The target is a CRM domain-containing protein from Archaea.

Target sequence: MMDKVVLGRLALDIPVSVQVGKNGISDALLKELGILLKKRKLIKVRLLRSFLGTSEKKETIEHLATVTQSQVVFARGNTFALYREKL

Starting nanobody, numbered sequentially along its chain: QVQLVESGGGSVQAGGSLRLSCAASGNTIGIYAMGWFRQAPGKEREGVAALLTYNGKTYYADSVKGRFTVSLDNAKNTVYLQMNSLKPEDTALYYCAAGKTPTRNNKLSPSSYNYWGQGTQVTVSA

Modelled complex:
Amino acid sequence: MMDKVVLGRLALDIPVSVQVGKNGISDALLKELGILLKKRKLIKVRLLRSFLGTSEKKETIEHLATVTQSQVVFARGNTFALYREKL
Amino acid sequence: QVQLVESGGGSVQAGGSLRLSCAASGNTIGIYAMGWFRQAPGKEREGVAALLTYNGKTYYADSVKGRFTVSLDNAKNTVYLQMNSLKPEDTALYYCAAGKTPTRNNKLSPSSYNYWGQGTQVTVSA
């Protein structure tokens, strides 16, 4: 098990792997997140302005973490990182 | 996509109770919120109750607080509306709705929902 502080620090150094735009929380997005979390465990996601124009940031982050069975280990501005310890 | 099927509507005397059910099928994993709406003849559709799937938080219209309870059975992908102390003013066609994206609109706004059932009639006689 890795410390949340360590995971947050690691997330600073990784690139954004997934962006969420005008298509919102699609089934394709959820599938992509699942695949990336299984493969990499730690991923960084950006919420684009086209998404945030109509959608709530905090609830989106929590909803995505719940649906993907992951935890939020970093959140700053419109970017956050999800970590899934179990495969 | 998501399909929603309501059931449990009917006629009841004022003061009575009914329980509505809404079964969700199709691609349900990403559902963020489920809600109940109603529309009486000549009126606009109004939000009655809503539930967020990720944290279980519920929302109610002032007109039904204390009388109606929304709940979710995750195992059956079914949301319920328990309606107690029914009044003639509750007479309406009741719709189930689901949304997959947290919108900025309030949770009782129709614009927060993308998928809709066909509705089930509730009639409350004096």

Every structure and binding outcome here is computed, and none comes from an experiment.

Q: Judge the nanobody's Tyr32 to Phe mutation, in CDR1: does predicted binding drop?

A: No, it climbs, and this variant becomes the current lead. Tyr32 hydrogen-bonds to target Glu59 and packs against Glu59 and His63, both in a helix. Phe gives up the bond and keeps the packing. The ring seems to be the useful part, perhaps because the hydroxyl's bond does not repay the cost of shedding water.

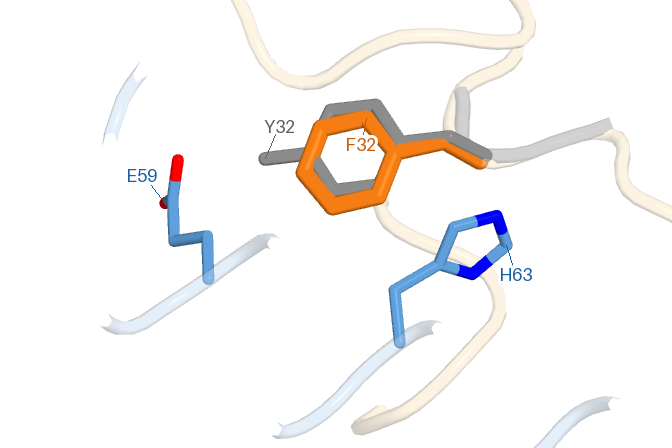
Tyr32 to Phe beside target Glu59 and His63, with the old side chain gray, the new one orange and target residues blue. Throughout, dashed lines are the polar contacts of just the one model drawn; a bond that most other predictions lack is treated as absent in the text.

Q: Would a variant with Gly30 to Ser, Asn55 to Ser and Asn106 to Gly be preferred over the current lead?

A: No, the lead is predicted to bind far better. In CDR1, Gly30's backbone hydrogen bond to target His63 gives way to a bond from Ser to target Asp27. Binder positions 55 and 106 make no lasting contact before or after. The lost backbone bond is a plausible cause, though this trial cannot isolate it.

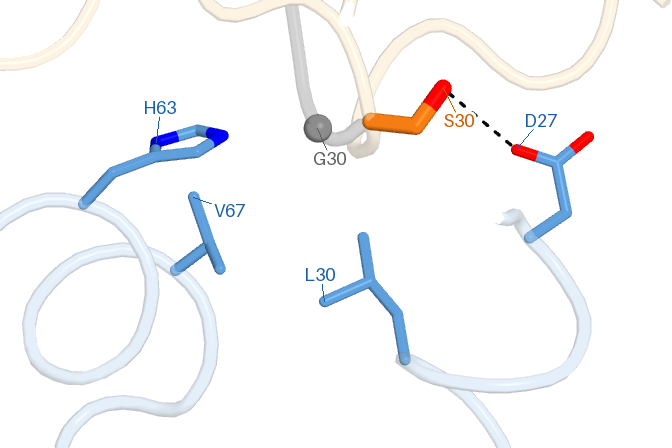
Gly30 to Ser, with target Asp27, Leu30, His63 and Val67.

Q: Will Gly30 to Ser, Tyr54 to His and Thr101 to Ile let the binder engage the target more strongly?

A: No, far less strongly by prediction, and no reliable bound arrangement emerges. In the lead, Gly30 bonds to target His63, CDR2's Tyr54 lies against target Glu62, His63 and Thr66, and CDR3's Thr101 rests on target Phe51. Disturbing these separate footholds together may be too much.

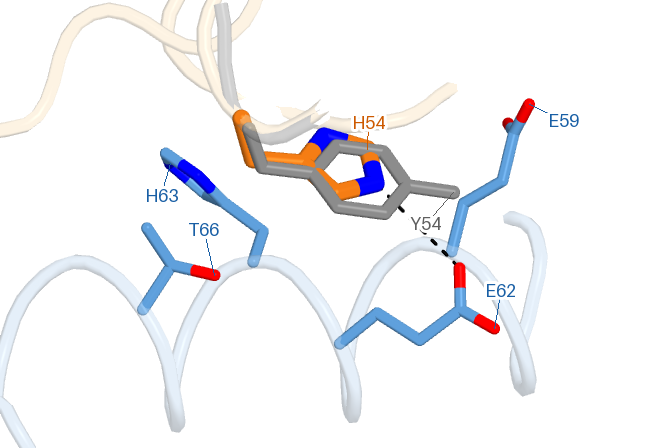
Tyr54 to His, with target Glu59, Glu62, His63 and Thr66.

Q: Does a variant with Gly99 to Gln, Asn106 to Gly and Asn114 to Ala gain or lose affinity?

A: It gains predicted affinity and becomes the current lead. None of these CDR3 positions holds a steady contact, before or after, but neighbouring Lys100 gains a backbone hydrogen bond to target His63. The mutations may act together on the loop's shape. Gly106 is evidently tolerated here, making it a less likely cause of the earlier loss.

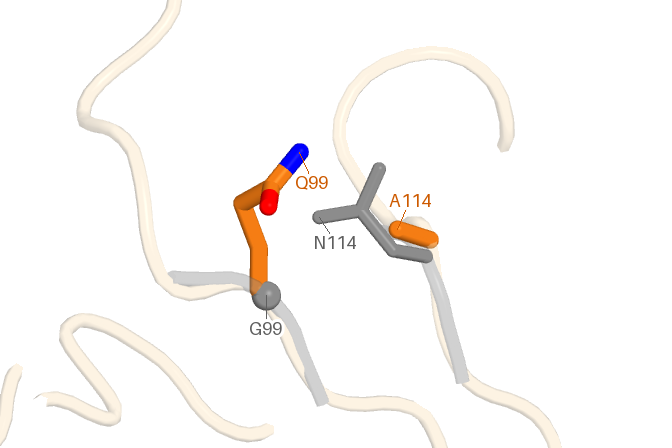
Gly99 to Gln and Asn114 to Ala, with no target residue near enough to draw.

Q: Verdict on Lys100 to Tyr, Thr101 to Arg and Arg104 to Asn?

A: Highly detrimental to predicted binding, with no dependable placement on the target. In the lead's CDR3, Lys100 forms a salt bridge with target Asp27, while Thr101 bonds to the backbone of target Ile25 and packs on Ile25 and Phe51. Arg104 bonds to the target backbone at Leu52, Thr54 and Ser55. Removing a charge pair while resizing both other side chains probably spoils the fit.

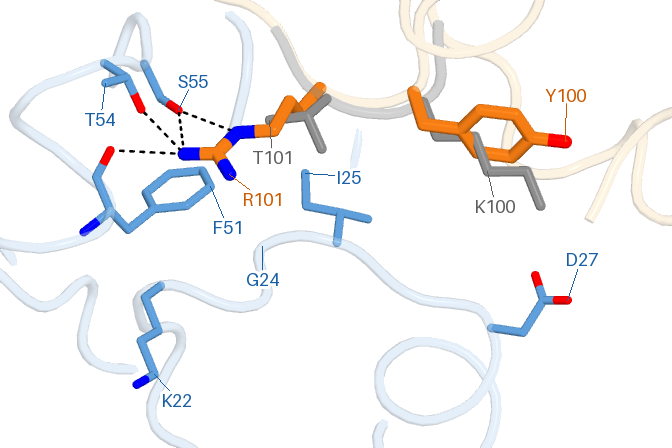
Thr101 to Arg and Lys100 to Tyr, with target residues including Ile25, Asp27 and Phe51.

Q: Judge Lys100 to Asn with Arg104 to Tyr: does predicted binding drop?

A: Yes, it drops, and the lead stays. Asn100 keeps the backbone bond to target His63 but loses the salt bridge to Asp27. Tyr104 preserves arginine's bonds to the target backbone and extends its packing to target Gly53 and Glu56. The likely cost is giving up positive charges against an acidic surface, despite the broader packing.

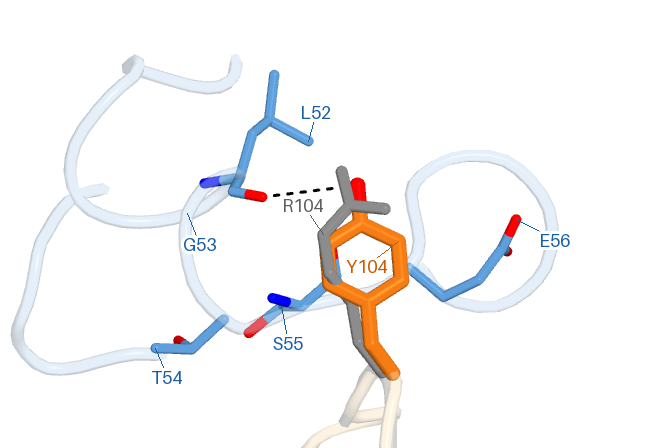
Arg104 to Tyr, with target Leu52, Gly53, Thr54, Ser55 and Glu56.

Q: Would Ile31 to Gln with Lys107 to Gly be preferred over the current lead?

A: No, the lead's modelled binding is far better, and the variant cannot be placed with confidence. Ile31 in CDR1 only grazes target His63, whereas Lys107 in CDR3 forms a salt bridge with target Glu59. Glycine cannot supply that charge and may loosen the loop, though Gln31 could share the blame.

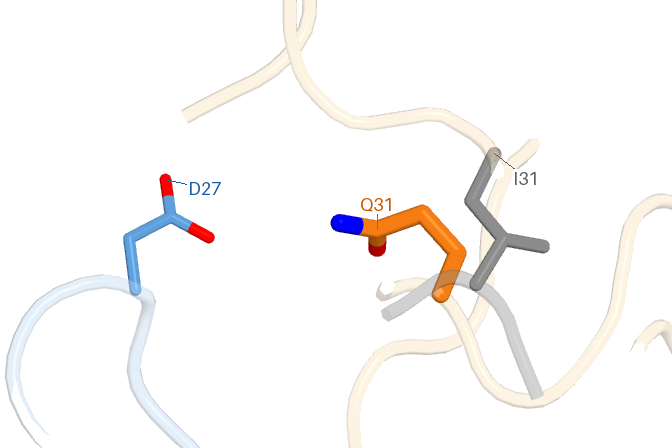
Ile31 to Gln, with target Asp27.

Q: Will the binder's Leu52 to Phe and Thr101 to Ile make it engage more strongly?

A: No, predicted engagement is far weaker, with no trustworthy bound structure. Binder Leu52, in CDR2, just brushes target Glu59, and a larger ring might crowd that spot. Isoleucine branches like threonine but lacks the hydroxyl suited to bonding with target Ile25's backbone. Either change could be responsible.

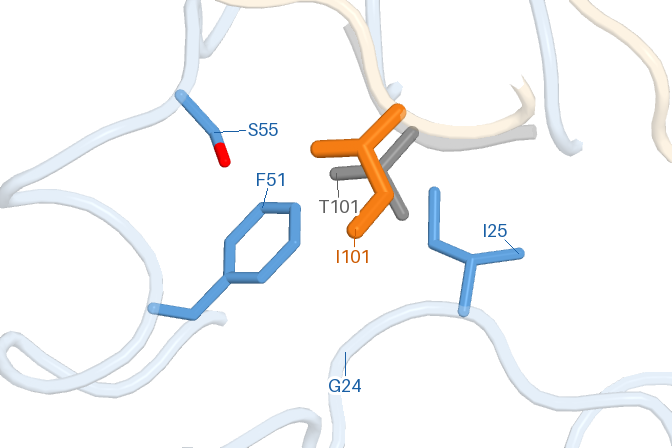
Thr101 to Ile, with target Gly24, Ile25, Phe51 and Ser55.

Q: Explain whether Tyr54 to Ser with Pro102 to Phe gains or loses affinity.

A: It loses a great deal of predicted affinity, and its position on the target is uncertain. The lead's Pro102, in CDR3, makes a backbone-to-backbone bond with target Glu56 and nestles against Glu59, Thr60 and His63. Phe is bulkier and lacks proline's backbone restraint, so it may fit poorly. Serine meanwhile removes Tyr54's broad packing surface.

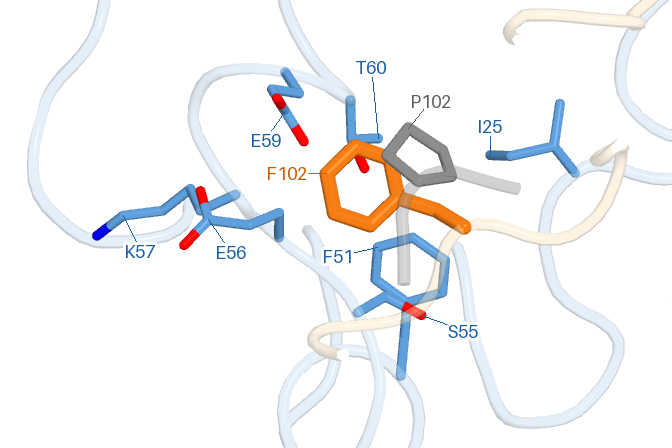
Pro102 to Phe laid onto the earlier design's pose, with target residues including Glu56, Glu59 and Thr60.

Q: Verdict on Gly30 to Tyr, Phe32 to Asp and Thr103 to Leu?

A: Strongly detrimental in the prediction, which finds no convincing complex. Tyr adds bulk where Gly30's backbone meets target His63. Asp replaces Phe32's packing ring with a negative charge that probably repels target Glu59. Thr103, in CDR3, only skims the target around Thr54 to Glu56 and Glu59, so its part is harder to judge.

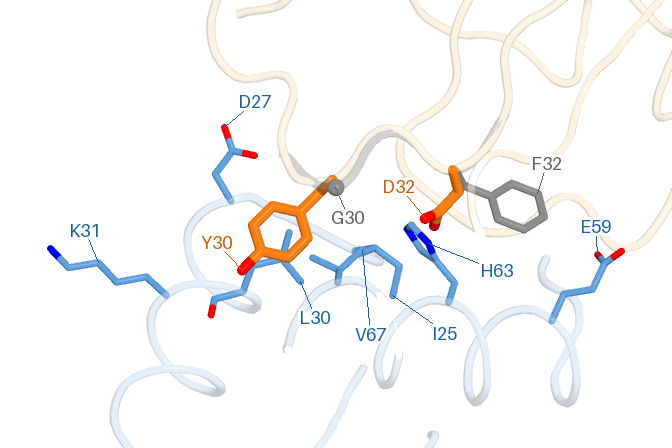
Gly30 to Tyr and Phe32 to Asp laid onto the earlier design's pose, with target residues including Asp27, Glu59 and His63.

Q: Judge Tyr54 to Arg, Lys57 to Ile and Pro102 to Phe: does predicted binding drop?

A: Yes, steeply, and no reliable bound arrangement remains. Binder Lys57, in CDR2, has no stable contact to lose. Arg54 might in principle pair with target Glu62, but it comes at the price of the tyrosine ring and alongside the loss of Pro102. An added positive charge is not enough in this combination.

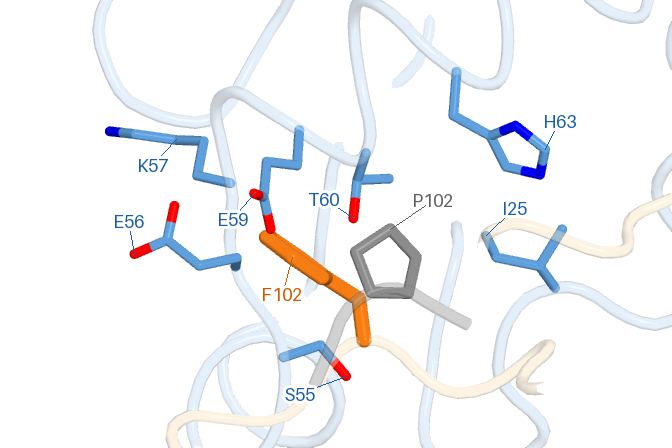
Pro102 to Phe laid onto the earlier design's pose, with target residues including Glu56, Glu59, Thr60 and His63.

Q: Would Ile31 to Gln with Tyr54 to Thr be preferred over the current lead?

A: No, the lead is expected to bind far better. Gln31 grazes target His63 as Ile did. The binder's new Thr54 bonds to His63 and still meets target Thr66, but loses the packing on Glu62 and His63. Lys100 trades its backbone bond to His63 for packing along target Ile25 to Asp27. The new contacts apparently cannot replace what the ring supplies.

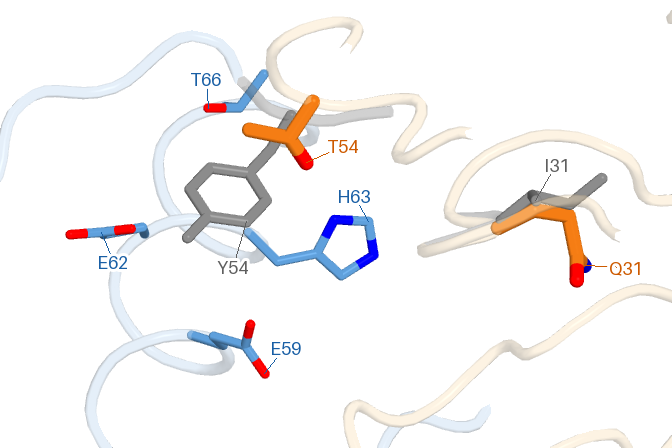
Tyr54 to Thr and Ile31 to Gln, with target Glu59, Glu62, His63 and Thr66.

Q: Will the binder's Leu52 to Met, Tyr54 to Asn and Thr101 to Ser make it engage more strongly?

A: No, much less strongly, as computed. Met52 stays in marginal contact with target Glu59, while Asn54 retains only a faint touch on target Thr66. Ser101 keeps the bond and packing with target Ile25 but, lacking threonine's methyl, no longer packs on Phe51. Thinner packing at both sites is the likely explanation.

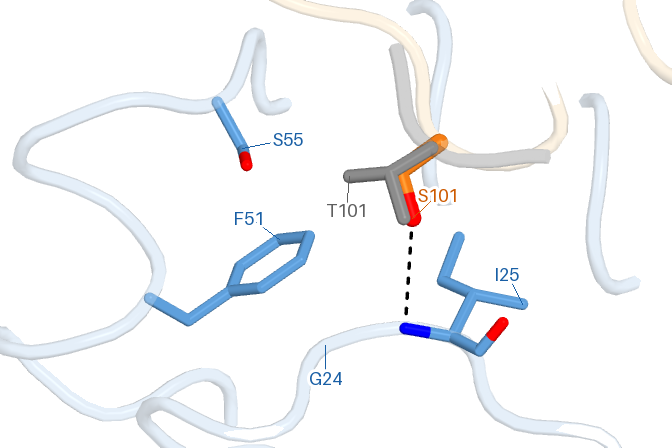
Thr101 to Ser, with target Gly24, Ile25, Phe51 and Ser55.

Q: Does Thr103 to Arg with Ser112 to Ala gain or lose affinity?

A: It gains modelled affinity and becomes the current lead. Arg103 lightly touches target Thr54, Ser55 and Glu56, and CDR3 position 112 has no steady contact either way. Arg104 shifts its packing from target Thr54 and Ser55 to Glu56, and Lys100 loses its backbone bond to His63. These contacts do not clearly explain the gain, though extra positive charge may suit the nearby glutamates.

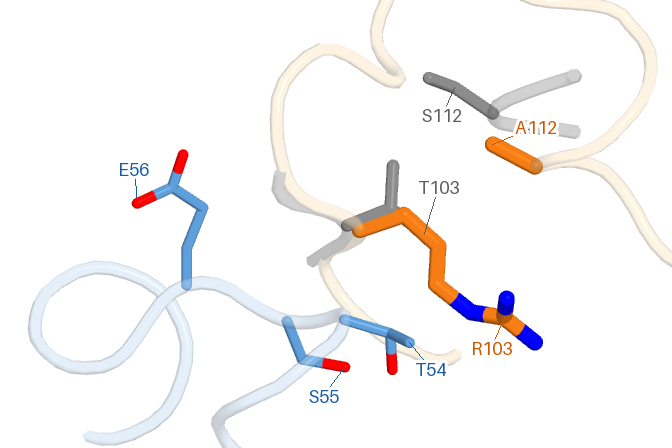
Thr103 to Arg and Ser112 to Ala, with target Thr54, Ser55 and Glu56.

Q: Verdict on Phe32 to Asn, Thr101 to Ile and Asn105 to Tyr?

A: Very detrimental to predicted binding, leaving no credible placement. Asn32 removes the ring that lies on target Glu59 and His63, and Ile101 removes the hydroxyl facing target Ile25. Asn105, in CDR3, only brushes target Glu56, so the other mutations are the more obvious suspects.

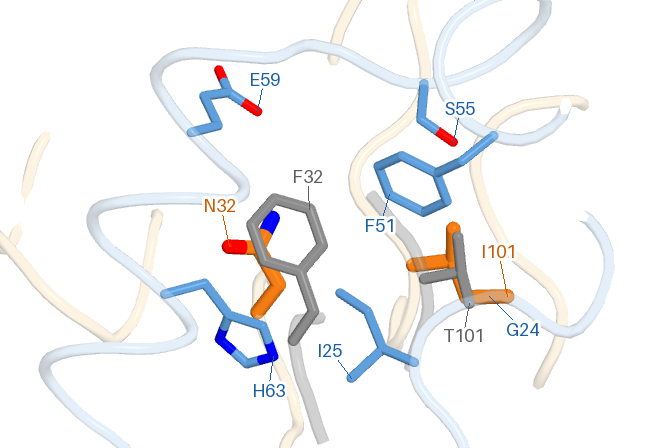
Thr101 to Ile and Phe32 to Asn, with target residues including Ile25, Phe51, Glu59 and His63.

Q: Judge Ile31 to Thr, Tyr54 to Ser and Thr101 to Ile: does predicted binding drop?

A: Yes, sharply. Ile101 still packs on target Ile25 and Phe51 but loses the hydrogen bond, suggesting that isoleucine can fit yet does only part of threonine's job. Ser54 keeps target Thr66, losing tyrosine's bond to Glu62 and its packing on Glu62 and His63. Thr31 remains peripheral. Regained contacts from Lys100 and Pro102 to His63 do not make up the difference.

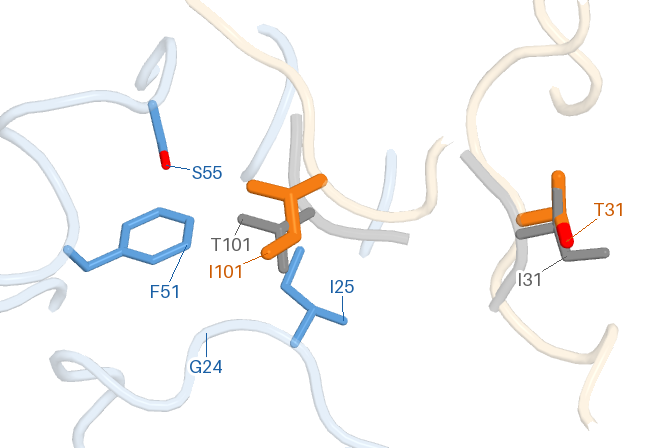
Thr101 to Ile and Ile31 to Thr, with target Gly24, Ile25, Phe51 and Ser55.

Q: Would a variant with Phe32 to Arg, Arg103 to Tyr and Asn105 to His be preferred over the current lead?

A: No, the lead is far ahead in predicted binding, and the variant has no dependable bound structure. Arg32 offers a charge near target Glu59 but sacrifices the ring packed there. Positions 103 and 105 make only glancing contact around target Glu56 in the lead. The lost ring may matter most, although the effects cannot be separated.

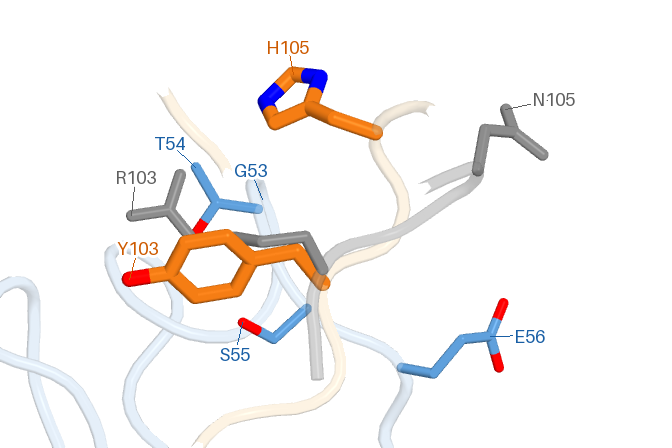
Arg103 to Tyr and Asn105 to His, with target Gly53, Thr54, Ser55 and Glu56.

Q: Will Arg103 to Thr with Asn105 to Lys let the binder engage more strongly?

A: No, less strongly by prediction. Thr103 resumes its light contacts, and Lys105 loses asparagine's slight touch on target Glu56. Arg104's packing moves from Glu56 back to target Thr54, while Lys100 and Pro102 regain contact with His63. Net charge is unchanged, so where the charge sits may matter.

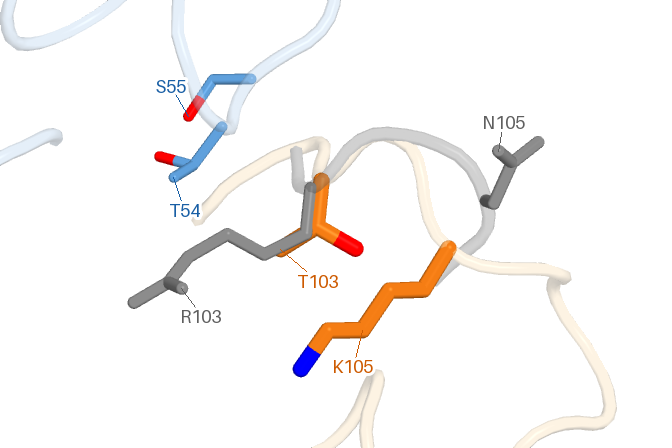
Arg103 to Thr and Asn105 to Lys, with target Thr54 and Ser55.

Q: Explain whether the binder's Asn27 to Tyr gains or loses affinity.

A: Neither; predicted affinity is about the same, and the lead stays. In CDR1, Asn27 bonds to and packs on target Asp27, while Tyr keeps only the packing. That hydrogen bond seems to add little, or the larger ring offsets its loss.

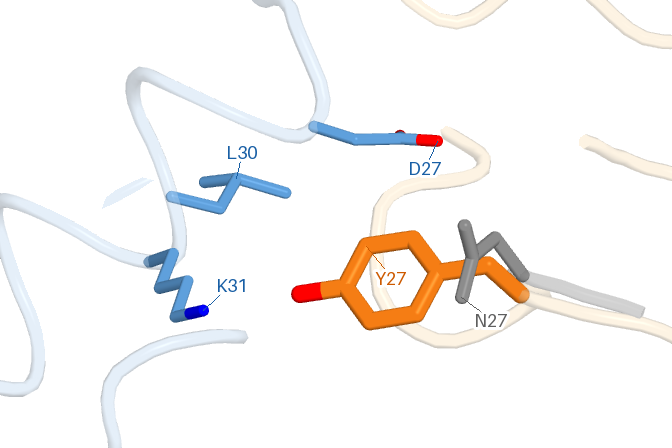
The binder's Asn27 to Tyr, with target Asp27, Leu30 and Lys31.

The best design carries Tyr32 to Phe, Gly99 to Gln, Thr103 to Arg, Asn106 to Gly, Ser112 to Ala and Asn114 to Ala. It has a confidently modelled interface and is predicted to bind far better than the start.

Final sequence: QVQLVESGGGSVQAGGSLRLSCAASGNTIGIFAMGWFRQAPGKEREGVAALLTYNGKTYYADSVKGRFTVSLDNAKNTVYLQMNSLKPEDTALYYCAAQKTPRRNGKLSPSAYAYWGQGTQVTVSA

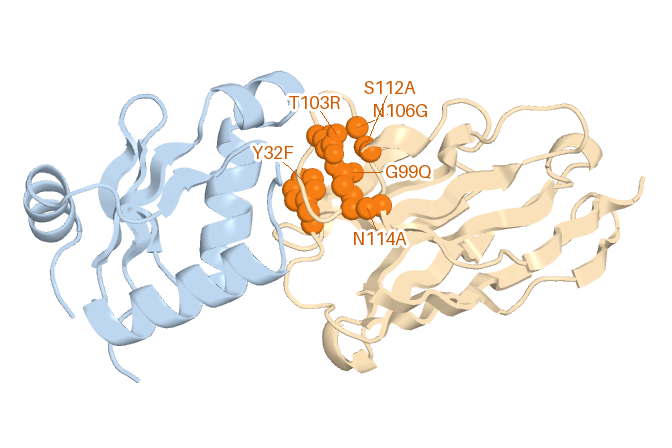
The whole final complex, with the target pale blue, the binder pale orange and side chains that differ from the start as orange spheres.

Against the target helix bearing Glu59, Glu62, His63 and Thr66, the predictions favor aromatic rings at binder positions 32 and 54, with Phe preferred to Tyr at 32. They also favor keeping Gly30, whose backbone meets His63, and compact Pro102. In CDR3 they favor Lys100 and Lys107 as partners for target Asp27 and Glu59, and Arg104 along the target backbone from Leu52 to Ser55. Thr101 suits its site by offering both a hydroxyl for target Ile25 and a methyl for Phe51.

Most of these preferences are inferred from combined mutations. Within that limit, the predictions argue against small polar or charged replacements for the rings, bulk at 30 or 102, and removing the salt bridges. They leave room for change at binder position 27 and at CDR3 positions with little or no target contact, where most of the retained mutations lie.